Side-chain swaps in a nanobody against an Acinetobacter DUF596 protein

The target was a DUF596 domain-containing protein from Acinetobacter.

Target sequence: MNQIDVILKHFKEWHPYAGIEYLWYSCDGEIDDENYPDVKFEFNPDTAFFMALERLLKRGDACLFYVDCIEHPKRGERLTESPDEQLALLKEIWIGKEKMDKLDEEHGYLGWYFLSICPYSLTQKMFDEDGYFLRWYVN

Starting nanobody, numbered sequentially along the chain: EVQLVESGGGLVQPGRSLTLSCAASGSIFGIYPMGWYRQAPGKQRELVAAILAKKTSYADSVKGRFTISRDNAKNSIYLQMNSLRPEDTALYYCARHKGRRDLSLYWGQGTQVTVSS

Co-folded model of the target and the binder:
Amino acid sequence: MNQIDVILKHFKEWHPYAGIEYLWYSCDGEIDDENYPDVKFEFNPDTAFFMALERLLKRGDACLFYVDCIEHPKRGERLTESPDEQLALLKEIWIGKEKMDKLDEEHGYLGWYFLSICPYSLTQKMFDEDGYFLRWYVN
Amino acid sequence: EVQLVESGGGLVQPGRSLTLSCAASGSIFGIYPMGWYRQAPGKQRELVAAILAKKTSYADSVKGRFTISRDNAKNSIYLQMNSLRPEDTALYYCARHKGRRDLSLYWGQGTQVTVSS
């Protein structure tokens, strides 16, 4: 089990209701406890986040979508771009841990960048009790 | 509409501990930032602790003494308050964001914590 495996395991605990900020704070949160004594946390949070997101997007279990409170022709819709293109789009507006932490401190909220600035969030597939695909989660 | 219900406040002696609880209505509790705030007599309401996923944040005055936690199965957050001091005396509120891009908060009714000899 590696660092990205731990991140994705923790992210799954939040189920499809969790937005992009939950993936980020699964990378930049407190992870190192007795449950993972042999795991090396070799990647910084920014690198780990994009590695985890890449895996999710390429598996087809998750997709970026345009936040529905933004004035945009496609607001509320999933991105139709390929996984690599979706990653590139998010990287274009990514401000990094240091700036995200400064915004959180300045405004007294965790997740300020994602709740106030970022035009994208993450949606995940929902499945029925038999494991068949139902729909994408709608926030 | 969200309802937040705090409990666990009381009168305690300095150096003792309390655990505050906040139960939230709704099935999608865990996707919003949540936190504990407090307001002492004659003072402005201040953030005590916040939680989002694995990330927590604390006011400097409570670091090392207070711990925020979350139980998504019970739609609840908690504040473990250790080594209580008289200056921790306040009305403690649970709070949650109202929605995406809305930075105002849903508030509970508050639970009183009084630390006195």

Every structure and binding outcome here was predicted from a modelled interface, and none was measured.

In round 1, the binder received A53F in CDR2 and L103A in CDR3, and predicted affinity decreased. A53 had nestled against target W14, Y22 and Y25, while L103 had lain against target Y109 and W112. The variant could not be placed reliably, so its new contacts were unknown. Phenylalanine may have crowded the aromatic site, or alanine may have given up useful packing. The starting design remained the parent.

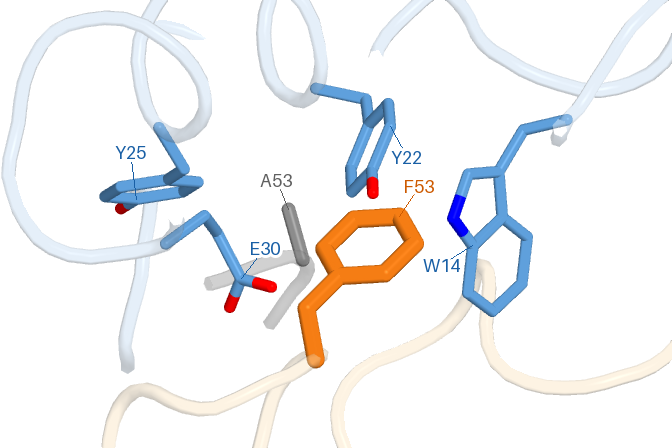
The A53F swap near target W14, Y22, Y25 and E30, with the old side chain in gray, the new one in orange and target residues in blue. These views use one predicted model apiece and draw its polar contacts as dashes; the text goes by what most predictions agree on, which may be fewer bonds.

Round 2 made the CDR2 swap S57T, and the modelled interaction got stronger. Serine and threonine both contacted target L110, but threonine's extra methyl group probably offered that leucine a better nonpolar partner. Elsewhere, binder R100 gained contact with target L115. This variant became the parent.

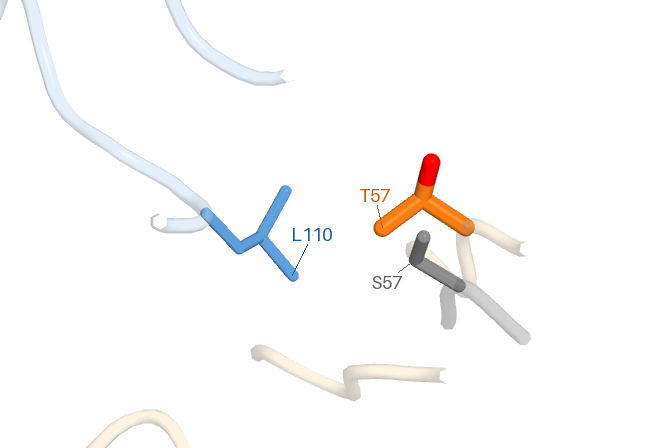
The S57T swap beside target L110.

Round 3 tried R100L in CDR3, and predicted affinity fell sharply. In the parent, R100 had rested against target L115 and S121. With leucine there, the model gave no dependable arrangement of the complex. Replacing a flexible, charged side chain with a branched, nonpolar one was therefore costly, although no new contacts were available to show why. The swap was dropped.

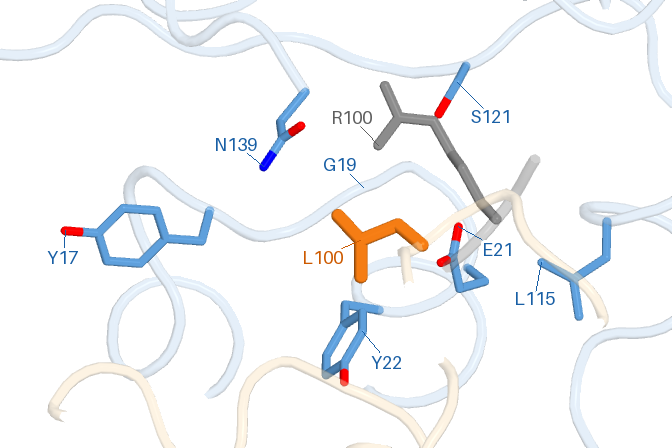
The R100L swap with target residues including E21, L115 and S121.

Round 4 paired I31Y in CDR1 with R100G, and predicted affinity increased. Binder I31 had touched target H15 and Y22. The tyrosine met the aromatic rings of target W14, Y17 and Y22 and kept the backbone hydrogen bond to Y22. G100 only grazed target L115, but binder R101 now leaned on that leucine while losing contact with target D68. Binder K54 also gained a backbone hydrogen bond with target Y25 and a contact with S26.

Either swap could have supplied the gain. Since arginine proved dispensable at position 100 in this pairing, the earlier leucine may have been a poor fit in its own right. Both swaps were carried forward.

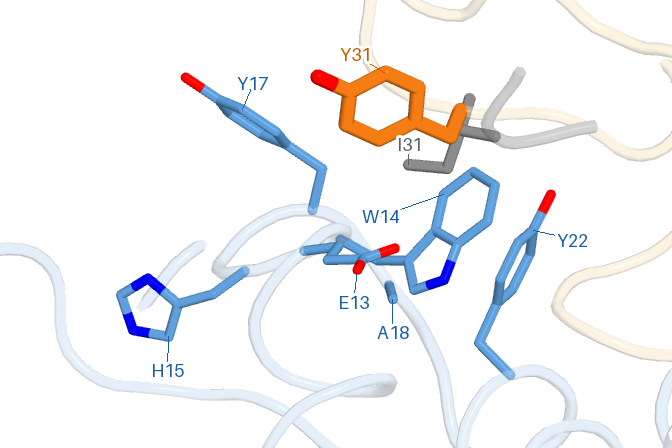
The I31Y swap among target W14, H15, Y17 and Y22.

With I28F in CDR1 and T57L in round 5, the modelled interaction grew stronger. Neither residue at binder position 28 held a steady contact in this comparison. At position 57, threonine had reached only target L110, whereas leucine also lay along target D104 and E105, whose side chains have nonpolar carbons beneath their charged tips. Binder K54 lost its contact with target H10. The wider reach of L57 was the likelier source of the gain, though it was not tested alone. Both swaps entered the parent.

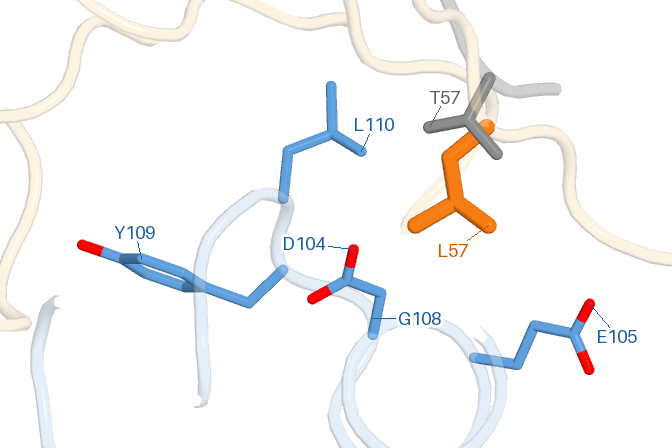
The T57L swap near target D104, E105 and L110.

Round 6 combined Y31I with K54R in CDR2, and predicted affinity rose. The restored binder isoleucine sat against target W14, Y17 and A18. K54 had touched target G29 and formed backbone-to-backbone hydrogen bonds with target Y25 and E30. Arginine kept these, added hydrogen bonding to the backbone of target I31, and contacted target S26 and F41. Binder T56 also reached target I31, and binder R101 gained a hydrogen bond to the backbone of target F114.

Arginine's broad, flat tip can both pack and donate hydrogen bonds, which plausibly suited this target loop, but its contribution could not be separated from that of Y31I. The double variant became the parent.

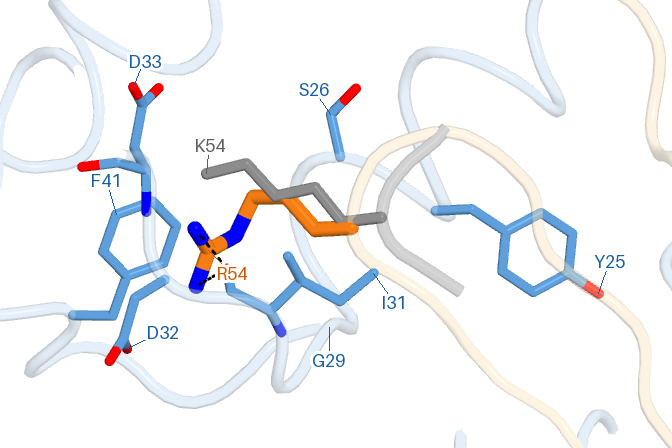
The K54R swap with target Y25, S26, G29, I31 and F41.

Round 7 introduced F28I and the CDR2 swap K55G, and the modelled interaction became much weaker. In the current parent, F28 touched target Y17. K55 lay against target Y25 and formed salt bridges with target D28 and D101, despite the like charge of target K97 nearby. No trustworthy placement emerged for the variant. Glycine could make no salt bridges and may also have loosened the loop, a reasonable explanation that did not exclude a cost from F28I. Neither swap was kept.

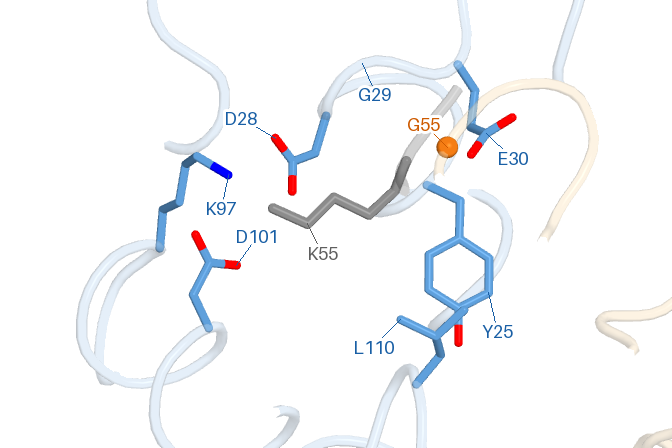
The K55G swap near target Y25, D28, K97 and D101.

In round 8, I31L and L103S left predicted affinity about the same. Leucine at binder position 31 met target W14, Y17 and A18, just as isoleucine had. L103 had contacted target Y109, W112 and L115, with a backbone hydrogen bond to Y109. Serine merely brushed Y109, and binder L105 lost contact with that ring too. These CDR3 contacts apparently mattered little, unless I31L offset their loss. The parent was retained.

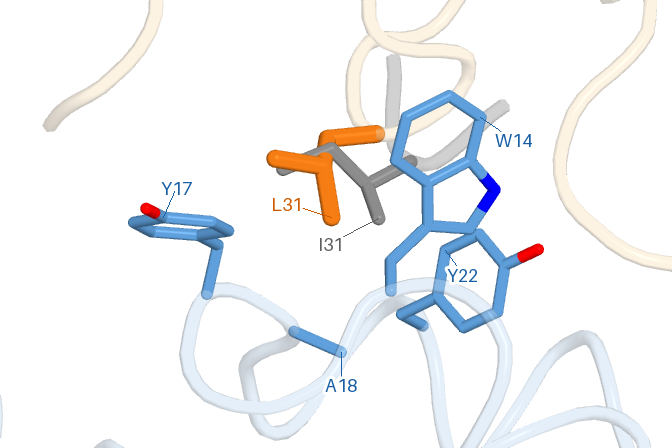
The I31L swap beside target W14, Y17, A18 and Y22.

Round 9 tested R54E with R101K in CDR3, and predicted affinity decreased greatly. E54 kept the backbone bond with target E30 and found hydrogen bonds to target H10 and H15, but lost the bonds to target Y25 and I31 and the contact with F41. K101 still bonded to the backbone of target F114 and L115, but no longer to C118. Binder I31 also came away from target W14 and Y17, while other contacts formed in CDR1 and CDR2.

Such scattered changes suggested that the binder had shifted, perhaps because glutamate was unwelcome beside an acidic target loop. The lysine could have contributed as well, and both swaps were discarded.

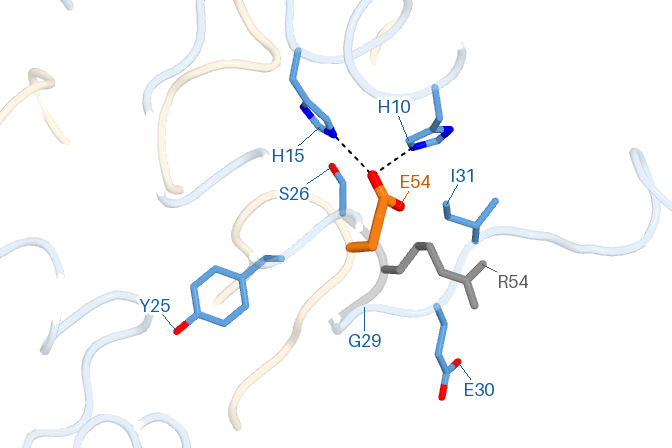
The R54E swap with target H10, H15, Y25, E30 and I31.

Round 10 made L103V alone, and the modelled interaction held steady. The shorter valine kept contact with target W112 and L115 but gave up both the packing and the backbone bond with target Y109. Binder T56 gained a hydrogen bond to target E30. The link from position 103 to Y109 thus seemed dispensable, and the parent stayed as it was.

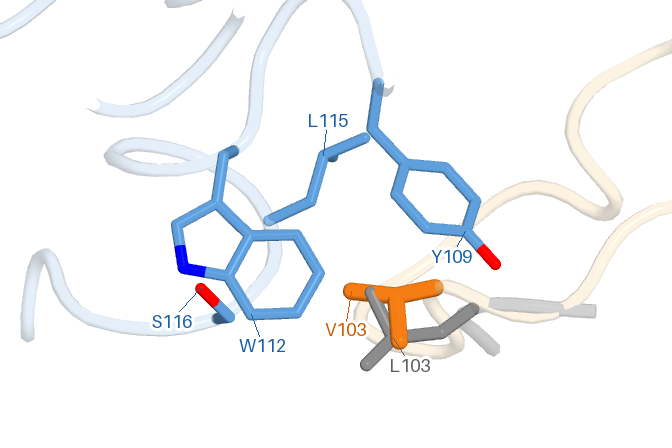
The L103V swap near target Y109, W112 and L115.

Round 11 brought R54L together with L105M in CDR3, and the modelled interaction weakened. L54 contacted target H10, S26, G29 and I31, but it missed F41 and retained backbone bonding only with E30. Binder I51 and T56 lost their contacts with target I31, and M105 did not maintain the leucine's contact with target Y109. Nonpolar bulk at position 54 seemed an incomplete substitute for arginine, although the methionine may have shared the cost. The parent was unchanged.

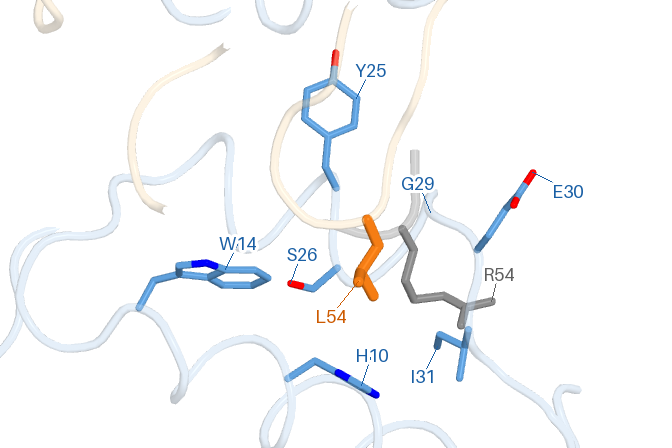
The R54L swap among target H10, S26, G29, E30 and I31.

After F28I and A53L in round 12, predicted affinity decreased. Both positions kept their partners: target Y17 for position 28, and target Y22, Y25 and S26 for position 53. The losses appeared next door, where binder I51 left target I31, binder L52 left target E21, and binder R54 lost its backbone bond with target Y25. A larger residue at 53 may have propped CDR2 away from the surface, which would also fit round 1. However, F28I had likewise appeared in an earlier variant with weaker predicted binding, so the cause remained uncertain. Both swaps were set aside.

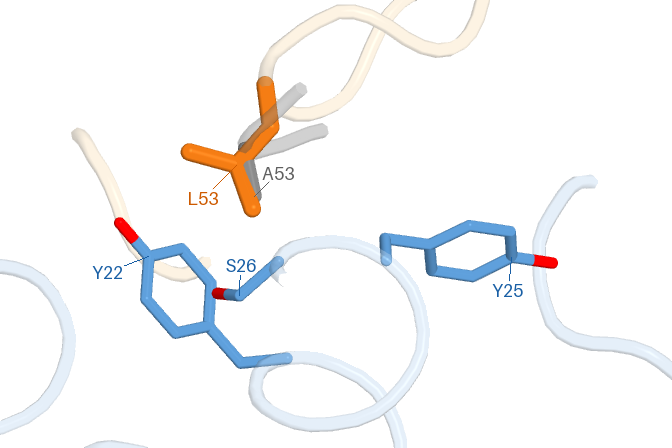
The A53L swap beside target Y22, Y25 and S26.

Round 13 tried I51M in CDR2 with L105W, and predicted affinity was essentially unchanged. Binder I51 had rested on target I31, whereas methionine only skimmed that residue and target L110. Tryptophan preserved the contact with target Y109. Among other shifts, binder R54 lost target F41 and gained a salt bridge with target D33, so gains and losses may have cancelled. Neither swap was adopted.

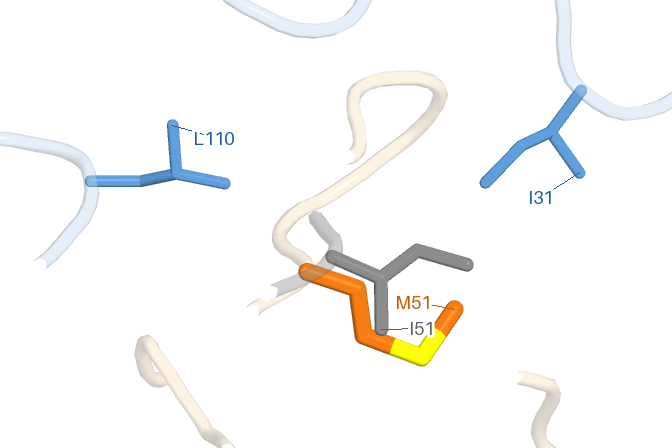
The I51M swap with target I31 and L110.

In round 14, L103K made the modelled interaction neither stronger nor weaker. Lysine retained contact with target L115 but not with Y109 or W112. Binder H97 gained a hydrogen bond to target Y109 as binder L105 lost touch with it. With serine, valine and lysine all tolerated at position 103, A53F looked the more probable cause of the loss in round 1. The parent kept its leucine.

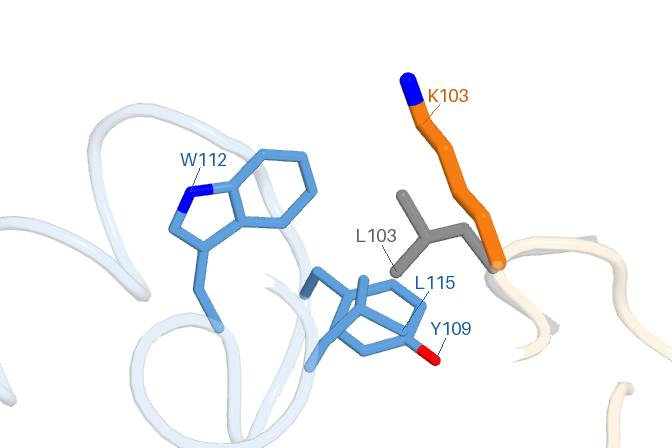
The L103K swap near target Y109, W112 and L115.

Round 15 combined I51L with R101S, and predicted affinity dropped steeply. L51 lost target I31 and made only a glancing contact with target L110. R101 had lain against target V67 and L115 and hydrogen bonded to the backbone of target F114, L115 and C118, whereas serine touched only target C69. Serine was presumably too short to reach those backbone groups. Because a looser contact at position 51 had been tolerated in round 13, R101S was the stronger suspect, though it was not isolated. The variant was dropped.

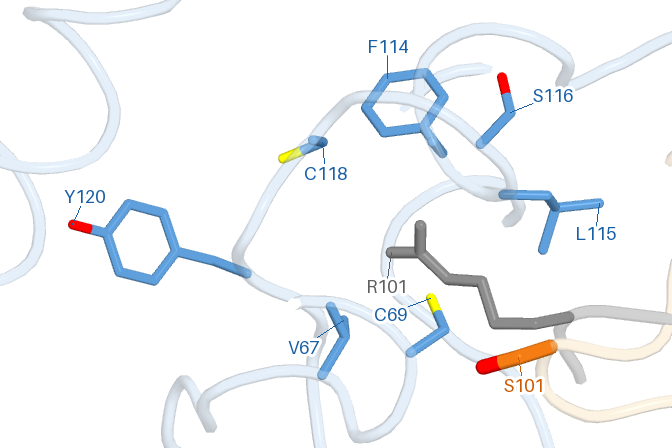
The R101S swap with target V67, C69, F114, L115 and C118.

Round 16 introduced G30F in CDR1 and L57S, and the modelled interaction got weaker. Like glycine, F30 scarcely reached target W14 and Y22. S57 lost the leucine's contacts with target D104 and E105 and kept only a faint one with L110, while binder D60 came near the like charge of target E105. Lost packing at position 57 would agree with rounds 2 and 5, although a cost from the phenylalanine could not be ruled out. The parent was kept.

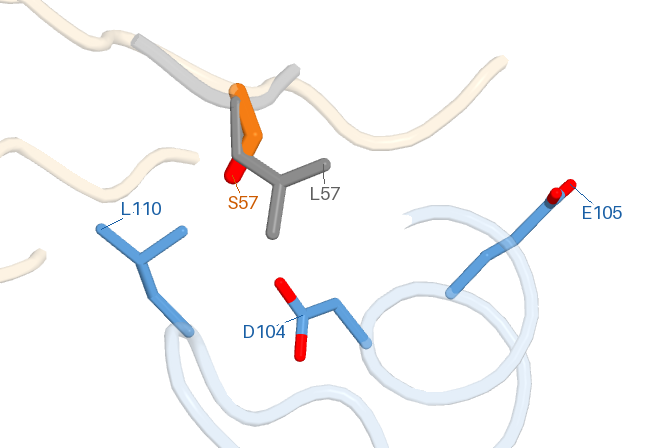
The L57S swap beside target D104, E105 and L110.

Round 17 made the single swap G30I, with no appreciable change in predicted affinity. Isoleucine settled against target W14, which glycine had hardly reached, and binder H97 gained a hydrogen bond to target Y109. The contacts did not explain why these additions brought no benefit. The swap was not carried forward.

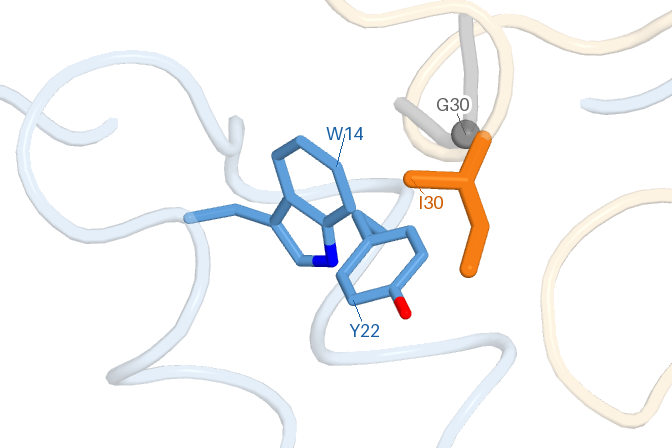
The G30I swap near target W14 and Y22.

The best design overall was the parent established in round 6. It differed from the start by I28F, K54R, S57L and R100G, its predicted affinity was far higher, and its interface was modelled with confidence.

Final sequence: EVQLVESGGGLVQPGRSLTLSCAASGSFFGIYPMGWYRQAPGKQRELVAAILARKTLYADSVKGRFTISRDNAKNSIYLQMNSLRPEDTALYYCARHKGGRDLSLYWGQGTQVTVSS

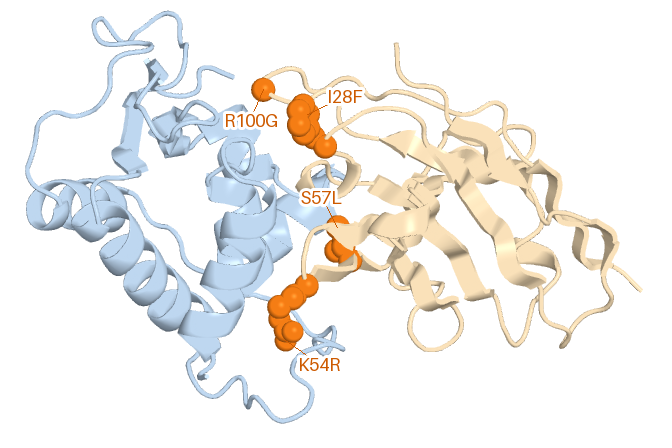
The whole final complex, with the target in pale blue, the binder in pale orange and the side chains that differ from the start as orange spheres.

Taken together, the predictions favored a binder that fitted CDR2 closely against the target, although paired swaps left many individual preferences as inferences. Binder L52 and a small A53 lay against target Y22 and Y25. Arginine at 54 accompanied backbone bonding to target Y25, E30 and I31, and lysine at 55 paired with target D28 and D101. Leucine at 57 covered target D104, E105 and L110. Outside CDR2, the predictions favored arginine at 101, reaching the backbone of target F114, L115 and C118, with glycine accepted beside it at 100. Nonpolar side chains at binder positions 28 and 31 covered the patch around target W14 and Y17.

Binder positions 30, 51, 103 and 105 accepted some substitutions without a predicted gain. The clearest single choice to avoid was leucine at 100. The predictions also disfavored variants with a bulky residue at 53, glutamate or leucine at 54, glycine at 55, serine at 57, or a replacement for R101, even one that kept its positive charge.